# Fitting a nanobody to a dehydrogenase catalytic domain

How can a binder cover an exposed tryptophan and proline while satisfying the positive charges and backbone groups beside them? That is the problem at this site on the catalytic domain of a D-isomer specific 2-hydroxyacid dehydrogenase from Thiohalomonas denitrificans. All structures and binding effects here are computed, not measured.

Target: MAMNVMVVDAGYLAGEADFPALEADRFGWSQYGETPVAEVPERCWRSHIVVTAATPLDAATLDALPKLKMVAVAGGECAHIDIEAAQSRGVAVCHVPETHPHKPADAERICHETVANINAFLRGEERNRVC

Starting nanobody: QVQLVESGGGLVQPGGRLRLSCAASGFTSNNYEMQWYRQSPGTERELVAAILWSLGLTDYGDSVKGRFTISRDNAKTTVYLEMNSLKPEDTATYYCSAFIARREYWGRGTQVTVSS

A model of the two together, with the target as the first chain:
């Protein structure tokens, strides 16, 4: 079964949100510029991986995402993710240390490292894990 | 011991209708996705319909949109697949599946045959 990736807030990257292709042969990739928190379940309930730069994922939101296996934070800061809730539900969380999505100079590294973290997760490897 | 039990399959003429049921048990979470997949001999399983139990959100495979409806019973952990305007191409084994606590479960399947 192909993994589905949803980027909920690509517009938060001040530079270009140009994510490289995953190394997997088959996958789904969808992007939104911005997702209000209340719309996250509607957009992501079929997603295995959610990429978020700033959109909060709290315990209630995680409970509405039964297929979610991984959150990929598009940046270094994870304050918008309820890490304890993700950990207790078996959801992996990765980030891109020492980057800021609001800094245009970081955008390329954020996109490349985010995909690298997803590729590692799909291979069963840990990379840049917060939990 | 999660169990998914399909019922309602059978033989029907083209243009006919069937209603499949999937009764789910063995878990206590309300946060799960129920799905219908189908498979004909020599093909890969294809998604027919999915429903998010908590919010009632639905999705459908392109080949069945407008003809099939997935729904849930508000009083039970049972999902239905209403199949209208059936075509010979809909002949397949129909499987119920669920994602519960990020784990995937499958039923044994029920046969639907659309033939004159």
């Amino acid at each position: 079964m192909a993994m589905n990736v949803m980027v909920v807030d690509a517009g938060y990257l001040a530079g270009e949100a140009d994510f490289p292709a995953l190394e997997a042969d088959r996958f789904g990739w969808s992007q939104y510029g911005e997702t209000p928190v209340a719309e996250v379940p509607e957009r992501c309930w079929r997603s295995h991986i959610v990429v978020t730069a700033a959109t909060p994922l709290d315990a209630a939101t995680l409970d509405a995402l039964p297929k979610l296996k991984m959150v990929a934070v598009a940046g270094g800061e994870c304050a918008h993710i309820d890490i304890e809730a993700a950990q207790s539900r078996g959801v992996a969380v990765c980030h891109v240390p020492e980057t800021h999505p609001h800094k245009p100079a970081d955008a390329e590294r954020i996109c490349h490292e985010t995909v690298a973290n997803i590729n590692a997760f799909l291979r069963g490897e840990e990379r840049n894990r917060v939990c | 011991q999660v169990q998914l039990v399909e019922s309602g399959g059978g033989l029907v003429q083209p243009g006919g209708r069937l209603r499949l049921s999937c009764a789910a048990s063995g878990f206590t979470s309300n946060n799960y996705e129920m799905q219908w997949y189908r498979q004909s001999p020599g093909t890969e399983r294809e998604l027919v319909a999915a429903i998010l139990w908590s919010l009632g959100l639905t999705d459908y495979g392109d080949s069945v949109k407008g003809r099939f409806t997935i729904s849930r019973d508000n009083a039970k952990t049972t999902v239905y697949l209403e199949m209208n305007s059936l075509k010979p191409e809909d002949t397949a084994t129909y499987y119920c599946s669920a994602f519960i606590a990020r784990r995937e479960y499958w039923g044994r399947g029920t046969q639907v045959t659309v033939s004159s």

Numbering is sequential along each chain, with no antibody scheme. Every substitution is in the binder, and each mutant is compared with the parent sequence, the best design so far.

## L52F/L55E/D59M

Which binds more strongly, L52F/L55E/D59M or the parent sequence? The parent is predicted to, by far.

The mutant has no reliable pose. In the parent's CDR2, L52 rests on target W45 and P66, L55 touches target P41, and D59 forms a salt bridge with target R46. Methionine cannot keep that bridge, though any of the substitutions could be responsible.

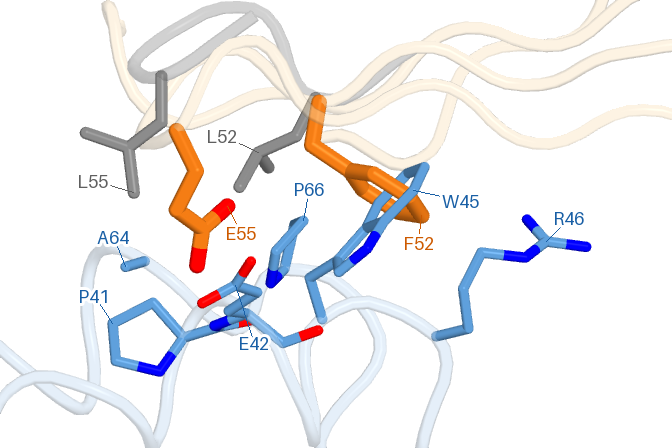
L52F and L55E overlaid on the parent's pose near target P41, W45 and P66, with old side chains gray, new ones orange and target residues blue. The close-ups each come from a single predicted structure, whose polar contacts are dashed; some don't hold up in repeat predictions, and the text doesn't count them.

## E33Q/L52I

What is E33Q/L52I likely to do to binding? Likely diminish it greatly.

E33 in CDR1 pairs with target R46 and K67. Glutamine removes its charge, while isoleucine moves the branch point of L52. Either might explain why no dependable pose emerges.

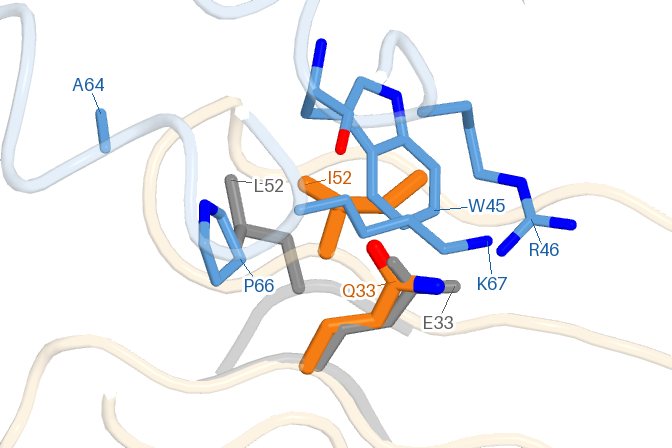
E33Q and L52I overlaid on the parent's pose beside target W45, R46 and K67.

## L57Y

Does L57Y raise, lower or preserve binding? It is predicted to preserve it.

L57 in CDR2 lies against target E42 and W45. Tyrosine also reaches target P41, and binder D59 now packs against target R46. A ring evidently fits, but brings no clear benefit, so the parent stays.

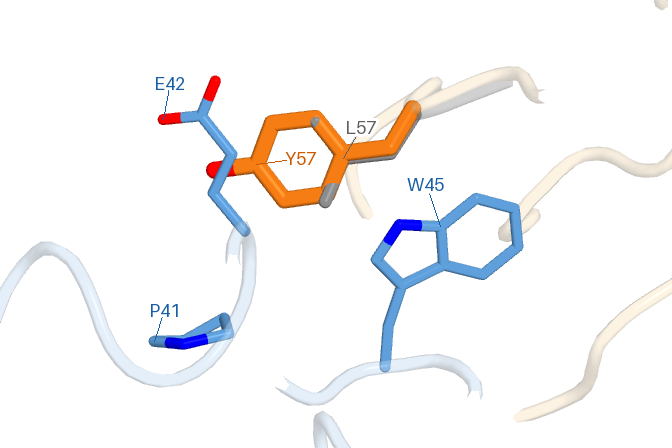
L57Y with target P41, E42 and W45.

## L52Y/L57P

Does L52Y/L57P loosen the hold on the target? Yes, the modelled hold is much weaker.

Both leucines cover target W45, and the mutant finds no convincing pose. Tyrosine may crowd position 52, or proline may distort CDR2.

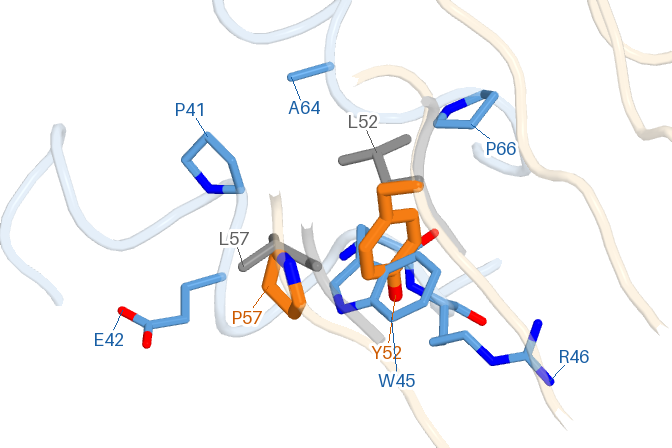
L52Y and L57P overlaid on the parent's pose around target E42, W45 and P66.

## L52M/L57V

Should L52M/L57V go into affinity maturation? No; it is predicted to undermine binding severely.

Both replacements are hydrophobic, yet the pose becomes uncertain. Flexible methionine and shorter valine may cover target W45 less well, suggesting that shape matters too.

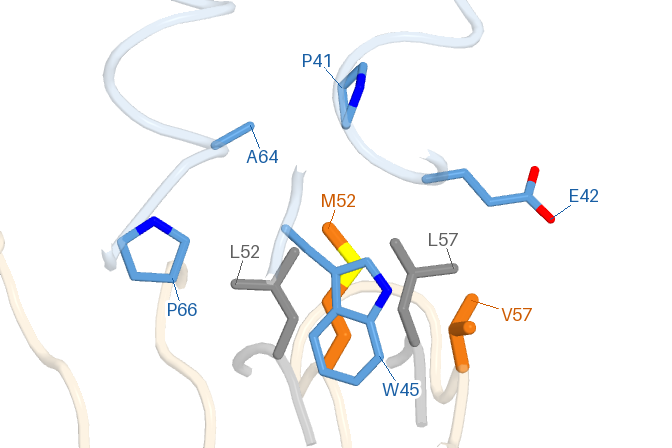
L52M and L57V near target E42, W45 and P66.

## E104D

How does E104D rank against the parent sequence? Its predicted binding is far weaker.

E104 in CDR3 only grazes target M1, and aspartate keeps its charge. The contacts do not explain why this mutant lacks a trustworthy pose.

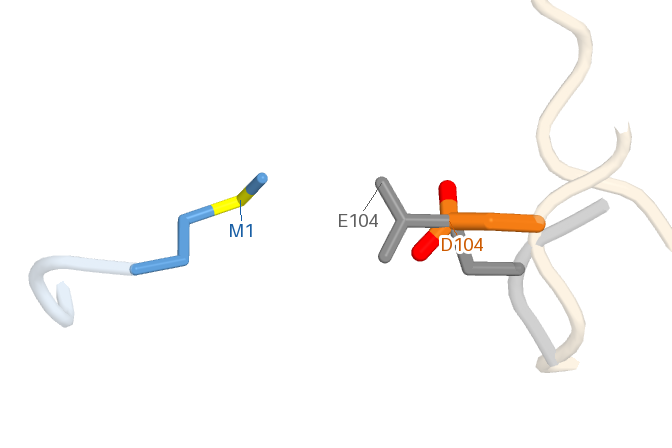
E104D beside target M1.

## L57F/F99V

What should we expect from L57F/F99V? Likely stronger binding.

F57 keeps the contacts with target E42 and W45 and adds P41. In CDR3, the smaller V99 still packs against target K67. The ring may help, but tyrosine made the same contacts without a gain, and neither substitution is tested alone. This mutant becomes the parent sequence.

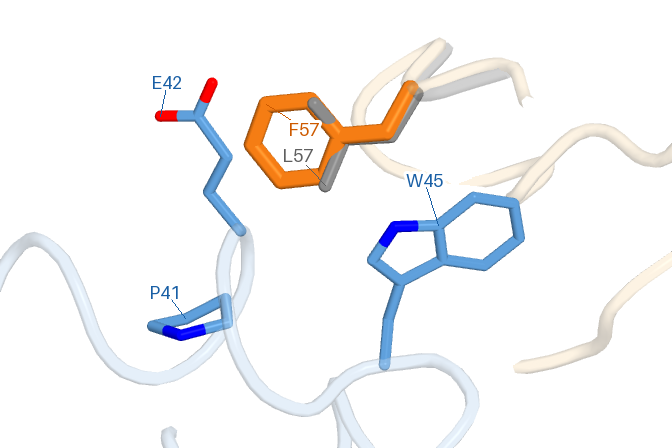
L57F with target P41, E42 and W45.

## A50N

Does A50N strengthen binding, weaken it or leave it alone? It is predicted to weaken it sharply.

A50 in CDR2 sits against target W45 and R46. A larger, polar amide probably fits poorly there, and no reliable pose is found.

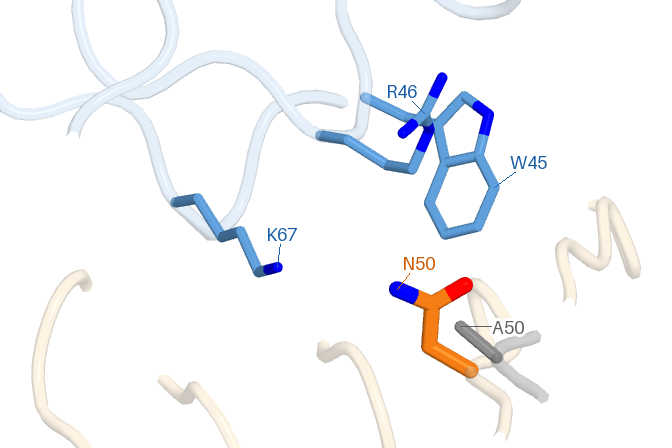
A50N near target W45, R46 and K67.

## F57S/D59E/R102V

Does F57S/D59E/R102V reduce the binder's grip? Yes, the computed grip is greatly reduced.

Serine removes the ring lying on target W45, and glutamate lengthens the acid paired with target R46. In CDR3, valine lacks the polar side chain of R102, which hydrogen-bonds to the target backbone at L65 and L68. The pose is unresolved, and the causes cannot be separated.

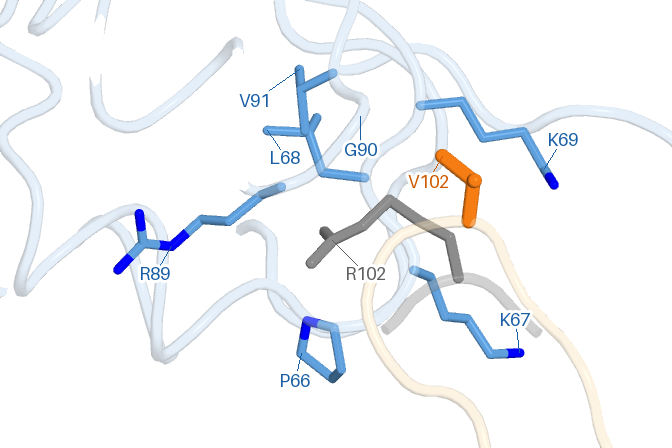
R102V near target P66, L68 and G90.

## E33N

Is E33N worth carrying forward? No; it is expected to weaken binding.

N33 still touches target W45 but loses the salt bridges to target R46 and K67. This single substitution suggests that glutamate's charge, and perhaps its reach, matter.

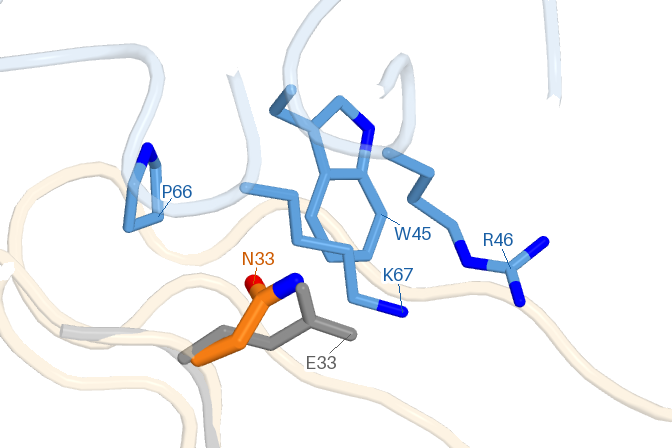
E33N with target W45, R46 and K67.

## T58F/R102I

Which holds the target better, T58F/R102I or the parent sequence? The parent, by a wide predicted margin.

Position 58 in CDR2 only brushes target W45 either way. I102 touches target G90 but loses the hydrogen bonds to the target backbone at L65, P66 and L68. That loss is the likelier cause, apparently outweighing new contacts from binder N31 to target D63 and binder E33 to target P66.

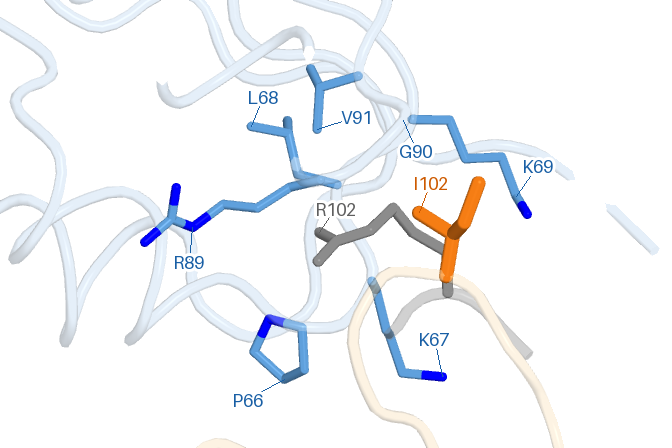
R102I near target P66, L68 and G90.

## N31Y/L52T

What effect is N31Y/L52T likely to have? Likely a large loss of binding.

Tyrosine adds bulk where N31 in CDR1 meets target D63, and threonine offers target W45 and P66 less hydrophobic surface than leucine. Either could account for the lack of a settled pose.

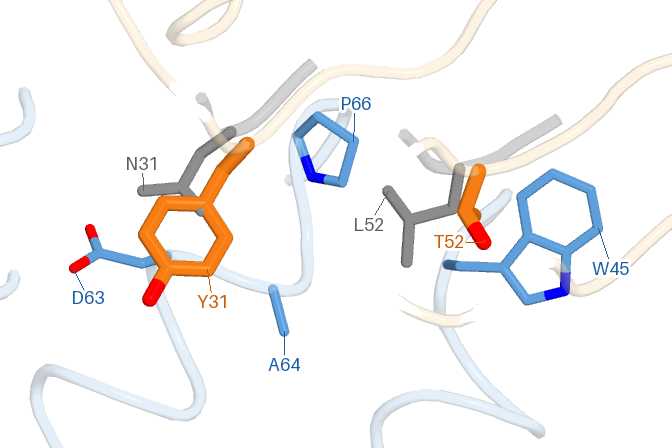
N31Y and L52T near target W45, D63 and P66.

## Q35G

Consider Q35G: does binding rise, fall or hold steady? It is predicted to rise greatly.

Q35 in CDR1 hydrogen-bonds to target K67, whereas glycine makes no lasting target contact. Binder W106 newly packs against target M1. These contacts hardly explain the gain, though removing the side chain may relieve crowding near the salt bridges. This mutant becomes the parent sequence.

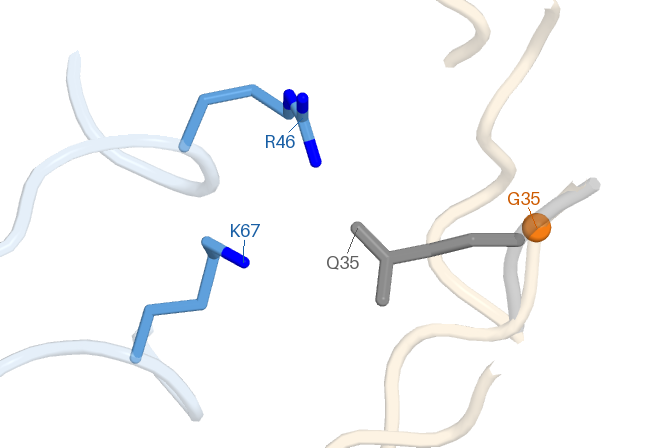
Q35G beside target R46 and K67.

## Y32V/A101L/R102N

Does Y32V/A101L/R102N weaken the hold? No, the modelled hold becomes firmer.

V32 in CDR1 and L101 in CDR3 skim target P66 as their predecessors did, and L101 also grazes target R89. N102 gives up arginine's packing but keeps hydrogen bonds to the target backbone at P66 and L68, trading L65 for G90. Polarity therefore seems more important here than charge. Binder N31 also gains contact with target P66, and binder L52 with target A64. No substitution can take sole credit, and all three enter the parent sequence.

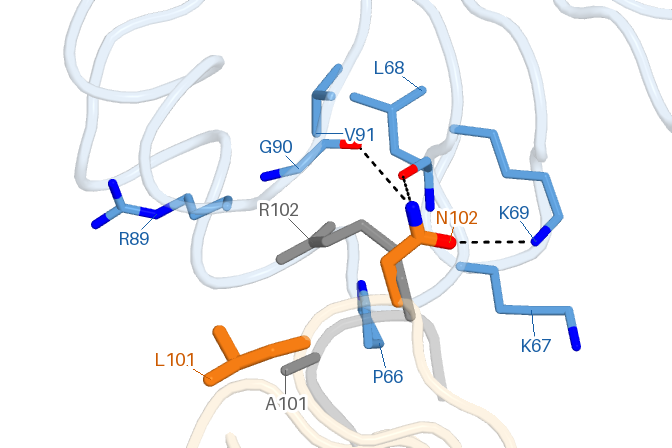
R102N and A101L near target P66, L68, R89 and G90.

## V32W/E33Q/T58W

Should V32W/E33Q/T58W be adopted? No; it is predicted to damage binding badly.

No credible pose emerges. Two bulky tryptophans arrive at positions that scarcely touch the target, while E33Q removes the charge facing target R46 and K67. The result with E33N makes that lost charge a plausible contributor.

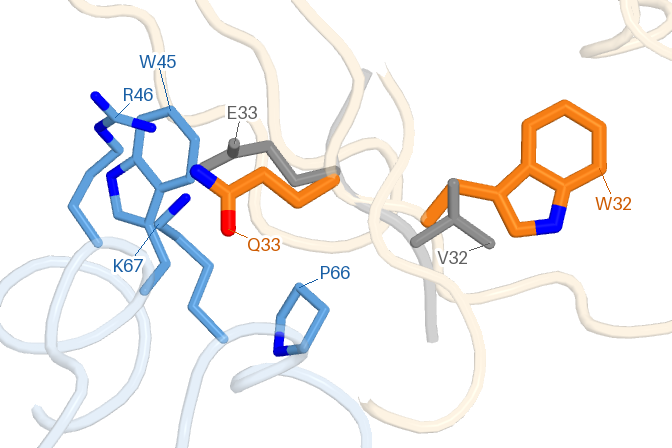
E33Q and V32W overlaid on the parent's pose near target R46, P66 and K67.

## What the target asks of a binder

The best design carries Y32V/Q35G/L57F/F99V/A101L/R102N. It has a confidently modelled interface and is predicted to bind far more strongly than the starting nanobody.

Final sequence: QVQLVESGGGLVQPGGRLRLSCAASGFTSNNVEMGWYRQSPGTERELVAAILWSLGFTDYGDSVKGRFTISRDNAKTTVYLEMNSLKPEDTATYYCSAVILNREYWGRGTQVTVSS

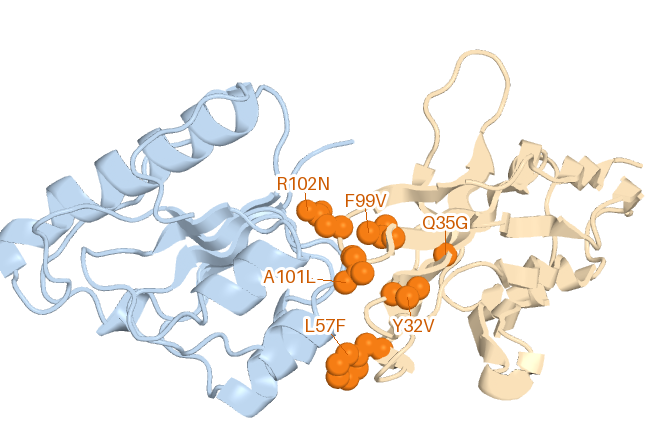
The final complex, with the target pale blue, the binder pale orange and side chains that differ from the start as orange spheres.

The predictions favor acids facing the target's positive charges: binder E33 against R46 and K67, and, less directly tested, binder D59 against R46. Around target W45 they favor nonpolar cover from a small A50, leucine at 52 and phenylalanine at 57, the last adopted together with V99. Binder position 102 appears to need a polar side chain that can hydrogen-bond to the target backbone near L68, while glycine is preferred to glutamine at 35.

They argue against neutralizing binder E33, putting asparagine at 50, shortening E104 or making 102 hydrophobic. Replacing L52 also looks risky, although its replacements, like the hydrophobic ones at 102, always came with other substitutions.